Mutating an antibody against the LexA repressor DNA-binding domain-containing protein of an unclassified Ammoniphilus

Target: MKSLSLSKGEIKRQKILGAVVSFVQTNEGSPTVQNIMEITGIRSFNTVSRHLKTLQQEGFLEWEPGANGRITVLDNIQ

Starting antibody Fv, numbered sequentially along each chain: VH: EVQLVESGGGLVQPGGSLRLSCAASGYTIYDLETHWVRQAPGKGLEWVARVNPKFGETSYNQKFKGRFTLSVDNSKNTAYLQMNSLRAEDTAVYYCARPPLDWWGQGTLVTVSS VL: DIQMTQSPSSLSASVGDRVTITCRSSQSITDDDNPPTPHWYQQKPGKAPKLLIYTTDYLQSGVPSRFSGSGSGTDFTLTISSLQPEDFATYFCSQEYDFVTTFGQGTKVEIK

Predicted structure:
Amino acid sequence: MKSLSLSKGEIKRQKILGAVVSFVQTNEGSPTVQNIMEITGIRSFNTVSRHLKTLQQEGFLEWEPGANGRITVLDNIQ
Amino acid sequence: EVQLVESGGGLVQPGGSLRLSCAASGYTIYDLETHWVRQAPGKGLEWVARVNPKFGETSYNQKFKGRFTLSVDNSKNTAYLQMNSLRAEDTAVYYCARPPLDWWGQGTLVTVSS
Amino acid sequence: DIQMTQSPSSLSASVGDRVTITCRSSQSITDDDNPPTPHWYQQKPGKAPKLLIYTTDYLQSGVPSRFSGSGSGTDFTLTISSLQPEDFATYFCSQEYDFVTTFGQGTKVEIK
Repeated sequence: MKSLSLSKGEIKRQKILGAVVSFVQTNEGSPTVQNIMEITGIRSFNTVSRHLKTLQQEGFLEWEPGANGRITVLDNIQ
Repeated sequence: EVQLVESGGGLVQPGGSLRLSCAASGYTIYDLETHWVRQAPGKGLEWVARVNPKFGETSYNQKFKGRFTLSVDNSKNTAYLQMNSLRAEDTAVYYCARPPLDWWGQGTLVTVSS
Repeated sequence: DIQMTQSPSSLSASVGDRVTITCRSSQSITDDDNPPTPHWYQQKPGKAPKLLIYTTDYLQSGVPSRFSGSGSGTDFTLTISSLQPEDFATYFCSQEYDFVTTFGQGTKVEIK
């Protein structure tokens, strides 16, 4: 069975958000961009950064920009 | 505080070799990519190469056709750019930087001249 | 491979002017799962470049709010809303595609 509801970018953002959430649940502190790359298999720093920016704009997280910037997961009301 | 310091530049003959160093402090170099970017006198920025040490992945500007090799020594927190078969057009200031190229070293000058 | 074309190559402006610099990517948009999201840098004579804007429009920490980025597709803009004497510099855009980084040729901004 196949759903056509998600774009390629949305799939990557789901992977990234899932990696961040899982990391903060199992570790102290937030993941770095490199940690997210390792967990998701996304090998481009710029791709992960682009999607982190979009996740922040969509209200799922706050991110202090940069390789080691803090990420705070937000409660998204939707 | 994050700091990147390049060294190893100098005067070299055409056809010679030179190894540049990029010493990092304030973070672990193994945890991030390192990029090399050069700038010939009076010219713009030209990307040279990157290495991601954890993935063991490198990418090079094809212009250099295997003359340049990146490596990382984790015990010294230092990246290296090995430059071989140097030509006059390789004369430039060489910078190292980390993603998203938000921290740059001061640069080291390489002069290739007879 | 990808080219980043900046316009103009140089400009002169007065303190307080609004300045815009454009950058165009040669990337084909037929595959849109990795669109261009360029970065912008400022470089002063004798200094290393400094990141101003990353990922099209996200302002780097410590950069004054008079700097902004915009654009989509292949056309991107750096704007300085009210030019200051310290903004005299050369500005570069950059893009990564398939792990290769490409810089624009630069735009020199001179203050009258």

All structures and binding changes here were predicted by computer, not measured.

1. Predicted binding after heavy-chain N to S at position 52 and K to R at position 54, with light-chain N to V at position 34, was weaker. Heavy-chain R54 kept the salt bridge to target E38, but the departing asparagines took with them hydrogen bonds to target Q34 and R50. The starting antibody remained the working design.

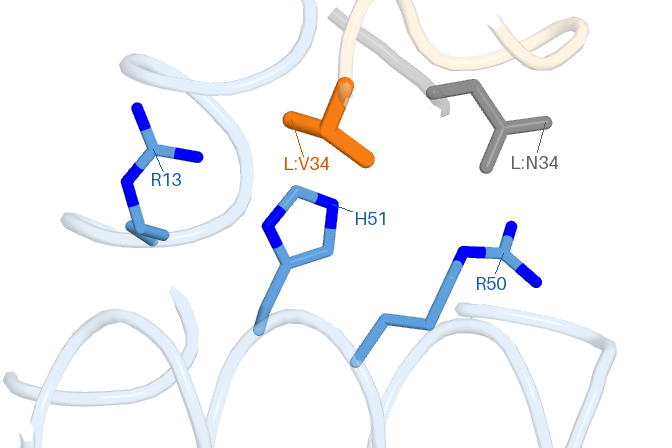
Light-chain N to V at position 34 near target R13, R50 and H51, with the old binder overlaid on the new pose (old side chain gray, new orange, target blue). In every panel, a dashed line is a polar contact in that particular model; a bond that most other predictions lack is treated as absent in the text.

2. Adding heavy-chain K to R at position 54, F to R at 55 and D to E at 102 was expected to make binding far weaker. No reliable pose emerged. Heavy-chain F55, in CDR-H2, had rested against target M37, E38 and R43, where an arginine might have been repelled by R43.

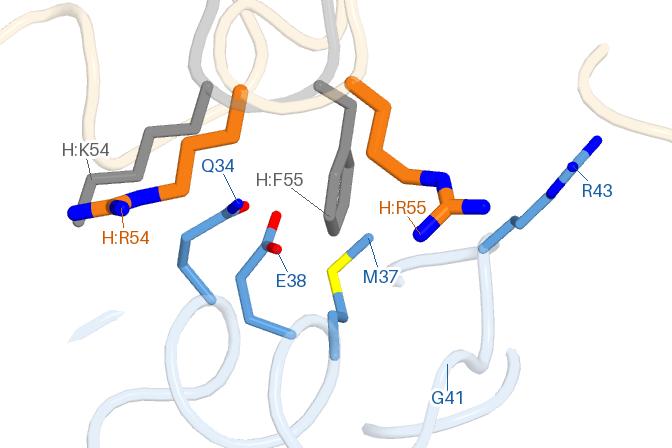
Heavy-chain K to R at position 54 and F to R at 55, near target M37, E38 and R43.

3. Next came heavy-chain D to E at position 31 and P to S at 99, with light-chain T to Y at 55. Predicted affinity held. Light-chain Y55 gained hydrogen bonds to target N46 and S49, while heavy-chain S99 only grazed target F45, where proline had packed. Gains and losses may have cancelled.

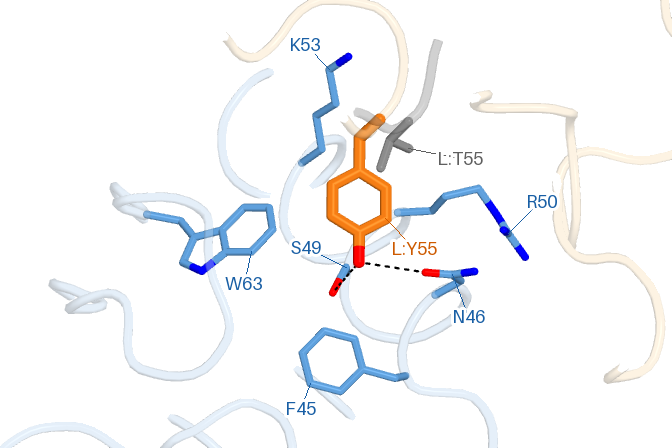
Light-chain T to Y at position 55, near target N46, S49, K53 and W63.

4. Introducing heavy-chain D to S at position 31 and light-chain D to Y at 33 gave a predicted decline in binding. The heavy-chain position still just brushed target Q34. Light-chain D33 had lain against target K8, whereas tyrosine found no lasting partner, suggesting that an acid better suited this positive surface.

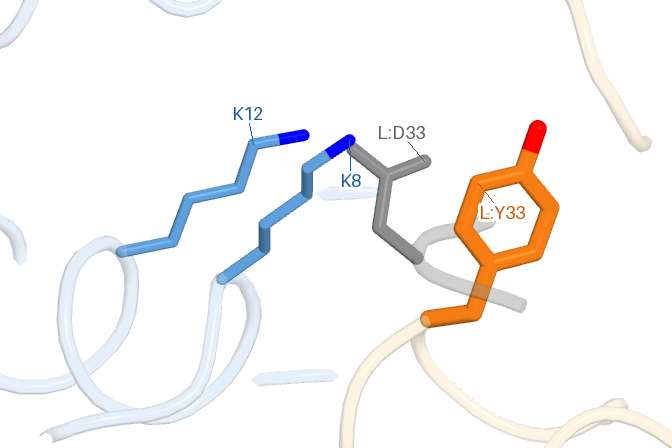
Light-chain D to Y at position 33, near target K8 and K12.

5. Modelled binding after light-chain Y to M at position 58 was about the same. This CDR-L2 tyrosine had contacted target K53, W63 and P65 and hydrogen-bonded to Q56. In a shifted pose, methionine lay against target R50 and K53, so the ring appeared dispensable.

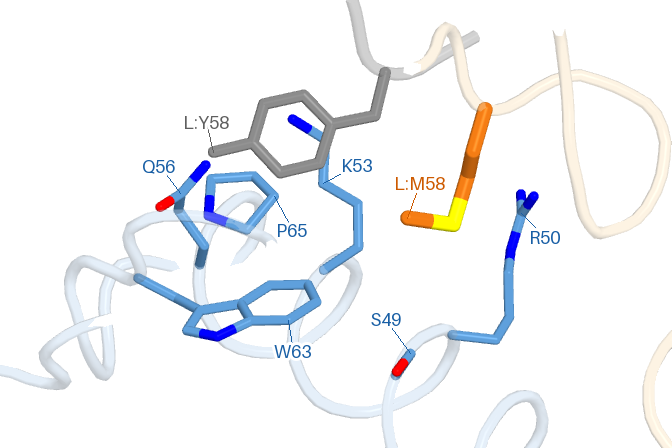
Light-chain Y to M at position 58, near target R50, K53, Q56, W63 and P65.

6. Adding heavy-chain E to D at position 33, with light-chain P to D at 35 and T to L at 56, was predicted to weaken binding. Light-chain D35 formed a salt bridge with target K12 and a hydrogen bond to H51. But the pose moved and heavy-chain F55 left target M37 and R43, perhaps outweighing those gains.

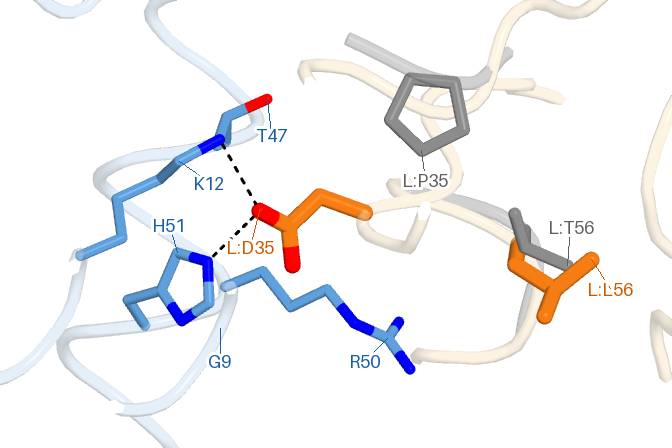
Light-chain P to D at position 35 and T to L at 56, near target K12, T47 and H51, with the old binder overlaid.

7. Then came heavy-chain D to E at position 102 alone. Computed affinity was maintained. Aspartate had scarcely reached target G66, and glutamate held no stable contact. Heavy-chain N52 also lost its hydrogen bond to target Q34, apparently at little cost.

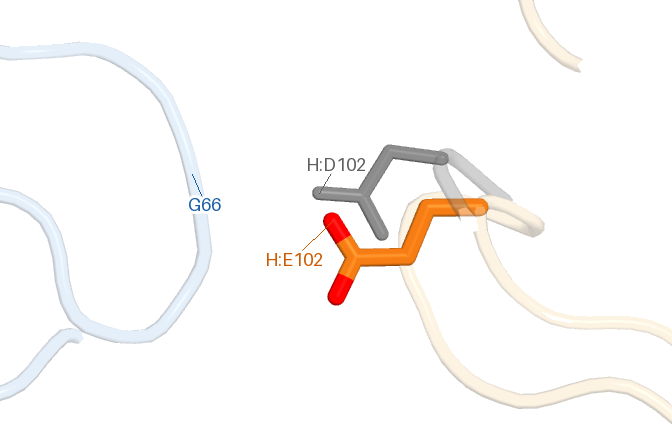
Heavy-chain D to E at position 102, near target G66.

8. Introducing heavy-chain F to N at position 55 and P to I at 99, with light-chain Y to V at 54, brought a steep decline in predicted binding. With no trustworthy pose, the cause stayed uncertain. The mutant removed two aromatic rings: heavy-chain F55 from beside target M37, and light-chain Y54 from target W63 and P65.

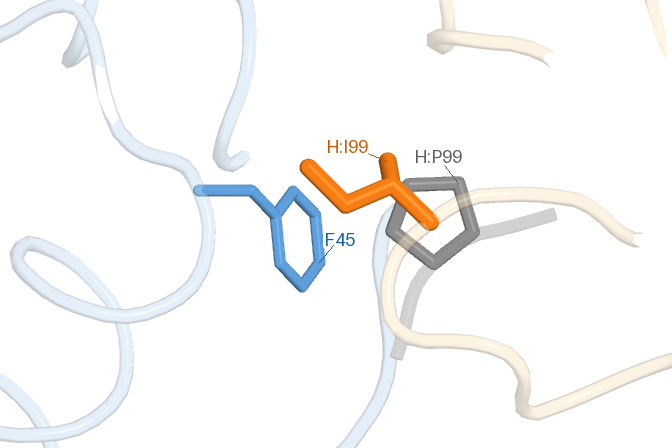
Heavy-chain P to I at position 99 near target F45, with the mutant overlaid on the earlier pose.

9. Predicted binding after heavy-chain Y to W at position 27 and light-chain H to R at 39 was weaker. Arginine kept the hydrogen bond to target N46, while tryptophan lost a marginal contact with target N68. Heavy-chain N52 and F55 let go of target Q34 and E38, respectively, but the contacts offered no clear cause.

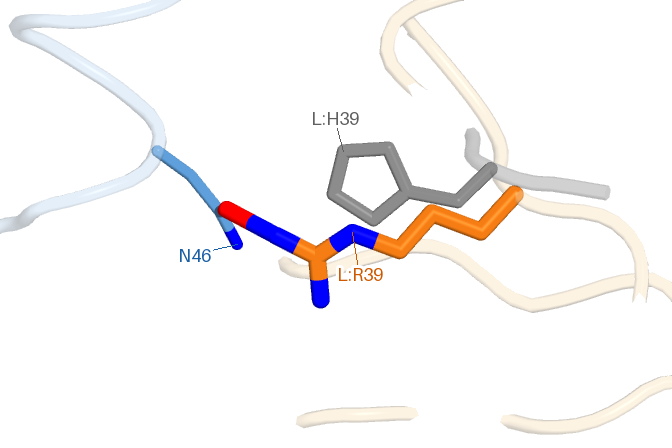
Light-chain H to R at position 39, near target N46.

10. Adding light-chain Y to L at position 58 made little difference to expected binding. Like methionine, leucine settled against target R50 and K53, giving up Q56, W63 and P65. Hydrophobic side chains probably suited the long carbon stems of those basic residues.

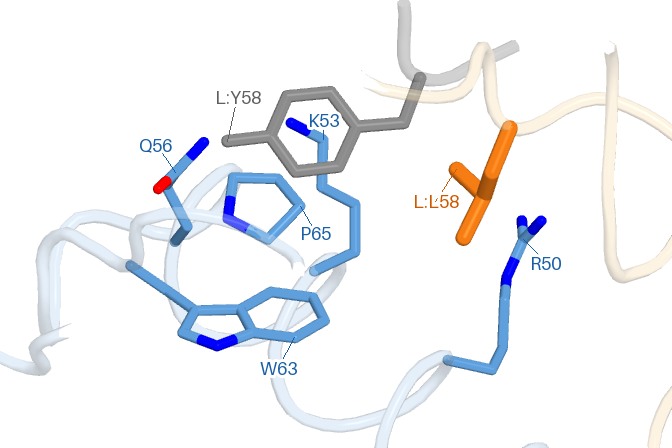
Light-chain Y to L at position 58, near target R50, K53, W63 and P65.

11. The next mutant carried heavy-chain Y to F at position 27, R to Y at 98 and P to T at 100. Predicted affinity was maintained. The pose shifted, and heavy-chain position 100 exchanged target F45 for N46, S49 and K53. Heavy-chain L32 moved onto target F45, possibly compensating.

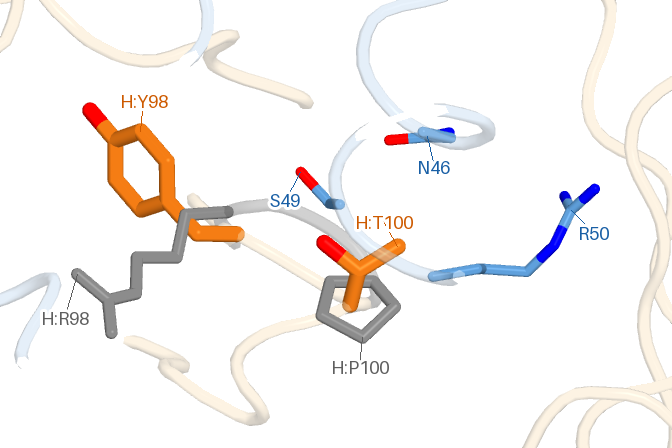
Heavy-chain R to Y at position 98 and P to T at 100, near target N46, S49 and R50, with the old binder overlaid.

12. Introducing light-chain N to P at position 34 and Q to A at 60 produced no real shift in modelled binding. Proline preserved a hydrogen bond to target R50, now involving backbone, and packed there too. The lost glutamine had only skimmed target P65. The starting antibody was still the working design.

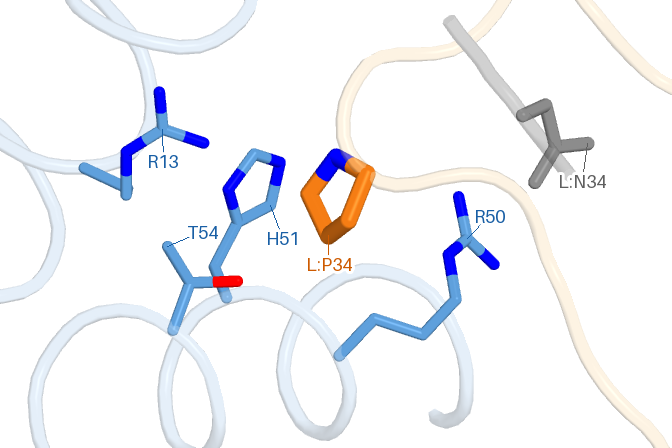
Light-chain N to P at position 34, near target R13, R50 and H51, with the old binder overlaid.

13. Predicted binding after light-chain P to I at position 35 and Y to L at 54 was stronger. Light-chain I35 gained a backbone hydrogen bond with target R50, and light-chain D31 formed a salt bridge with target K8. Leucine, in the framework, kept target P65 but lost W63. CDR-L1 may have seated better, though neither mutation was tested alone. This became the working design.

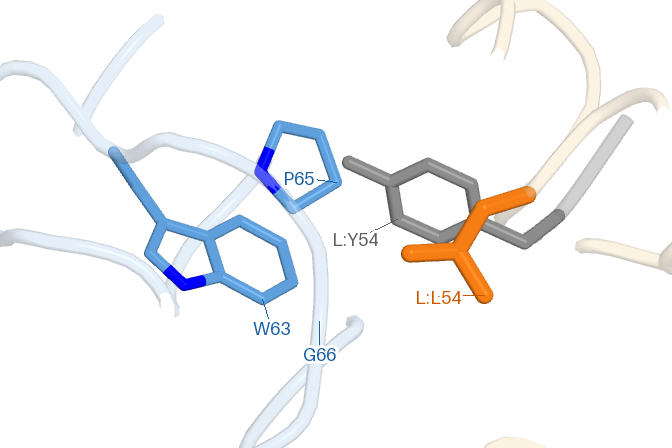
Light-chain Y to L at position 54, near target W63, P65 and G66.

14. Adding heavy-chain P to I at position 99 was expected to make binding tighter. Both residues packed against target F45, but branched isoleucine plausibly fitted the ring better. Its presence in mutant 8 suggested that the trouble there came from the accompanying mutations or the different background. It joined the working design.

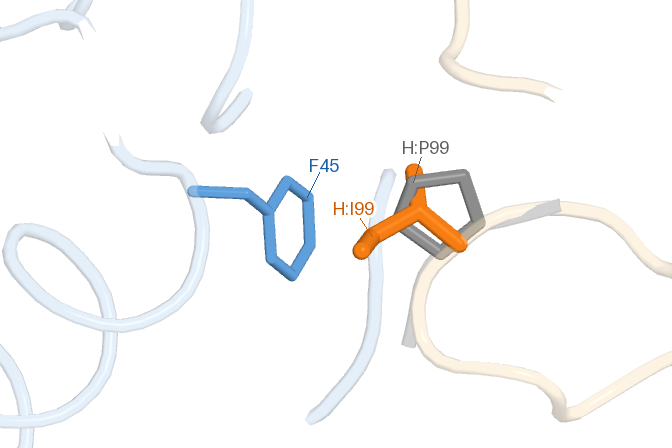
Heavy-chain P to I at position 99, near target F45.

15. Next was light-chain T to D at position 37. Predicted affinity worsened. Aspartate stayed against target R50 and added a salt bridge to K53, while heavy-chain E57 lost packing on target R43. These contacts did not readily explain the decline, and the working design kept threonine.

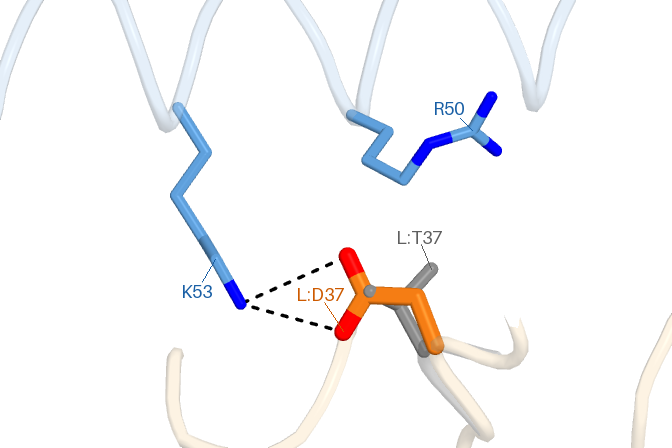
Light-chain T to D at position 37, near target R50 and K53.

16. Introducing heavy-chain F to Y at position 55 and light-chain D to E at 32 caused a large decline in computed binding. Light-chain D32 had hydrogen-bonded to target S7 and the G9 backbone and formed a salt bridge with R13. The longer glutamate went to target R50 and H51 in a shifted pose, while tyrosine kept only target E38. Either conservative mutation might have spoiled a close fit.

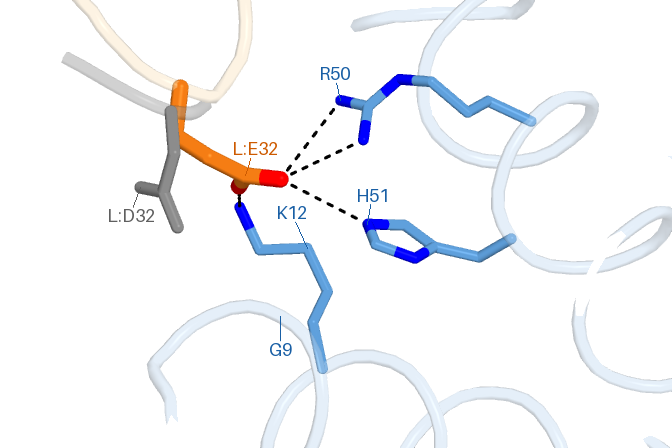
Light-chain D to E at position 32, near target G9, K12, R50 and H51, with the old binder overlaid.

17. Predicted binding after light-chain T to D at position 37, L to M at 54 and Y to M at 58 was stronger. Aspartate again paired with target K53, and both methionines lay against target W63 and P65. Alone, the aspartate had been unfavorable and light-chain M58 neutral on an earlier background, so the benefit may have depended on the combination. All three entered the working design.

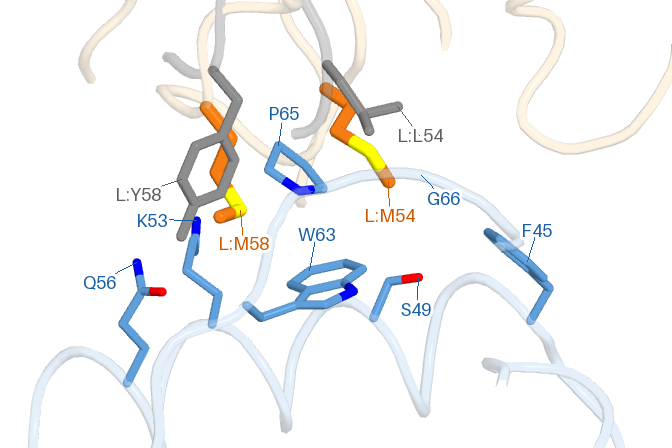
Light-chain L to M at position 54 and Y to M at 58, near target K53, W63 and P65.

18. Adding heavy-chain N to T at position 52 and light-chain D to F at 32 was predicted to make binding far weaker. Neither new residue held a contact. Light-chain position 32 lost target S7, G9 and R13, and its neighbors slipped off target K8. Since the heavy-chain N52 hydrogen bond had seemed expendable, losing the aspartate was the likelier cause.

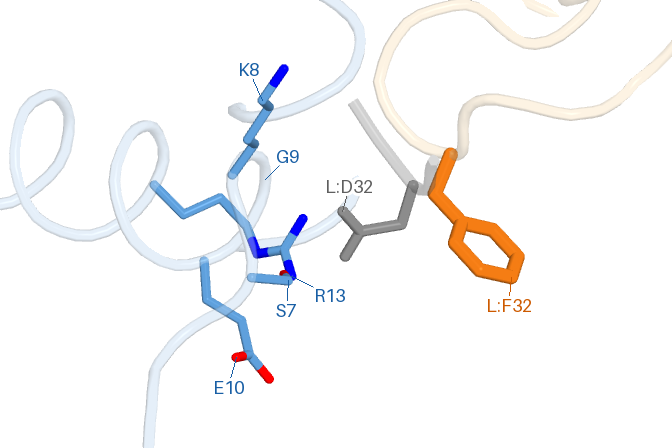
Light-chain D to F at position 32, near target S7, K8, G9 and R13.

Mutant 17 was the best overall, with a confidently modelled interface and far stronger predicted binding than the start. It carried heavy-chain I99 and light-chain I35, D37, M54 and M58.

Final design: VH: EVQLVESGGGLVQPGGSLRLSCAASGYTIYDLETHWVRQAPGKGLEWVARVNPKFGETSYNQKFKGRFTLSVDNSKNTAYLQMNSLRAEDTAVYYCARIPLDWWGQGTLVTVSS VL: DIQMTQSPSSLSASVGDRVTITCRSSQSITDDDNIPDPHWYQQKPGKAPKLLIMTTDMLQSGVPSRFSGSGSGTDFTLTISSLQPEDFATYFCSQEYDFVTTFGQGTKVEIK

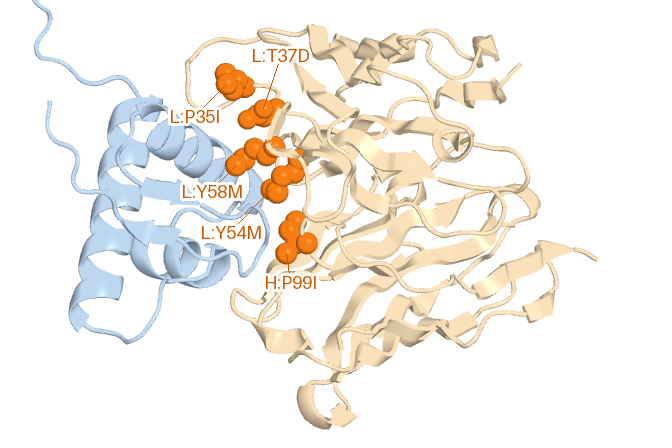
The final complex, with the target pale blue, the binder pale orange and side chains differing from the start as orange spheres.

For this target, the predictions favored acids facing its basic residues: light-chain D31, D32 and D33 against target K8, R13 and K12, light-chain D57 against target K53, and heavy-chain E57 against target R43. Heavy-chain K54 supplied the opposite charge for target E38, and light-chain H39 and E96 hydrogen-bonded to target N46 and S44.

They also favored hydrophobic side chains: heavy-chain F55 on target M37, heavy-chain I99 on target F45, light-chain I35 beside target R50, and flexible light-chain methionines at 54 and 58 over target W63 and P65.

The clearest thing to avoid was replacing heavy-chain F55 or light-chain D32. Every mutant that did so had far weaker predicted binding, although each carried other mutations. A new salt bridge was no guarantee either: light-chain D37 was favored only in company with the two methionines.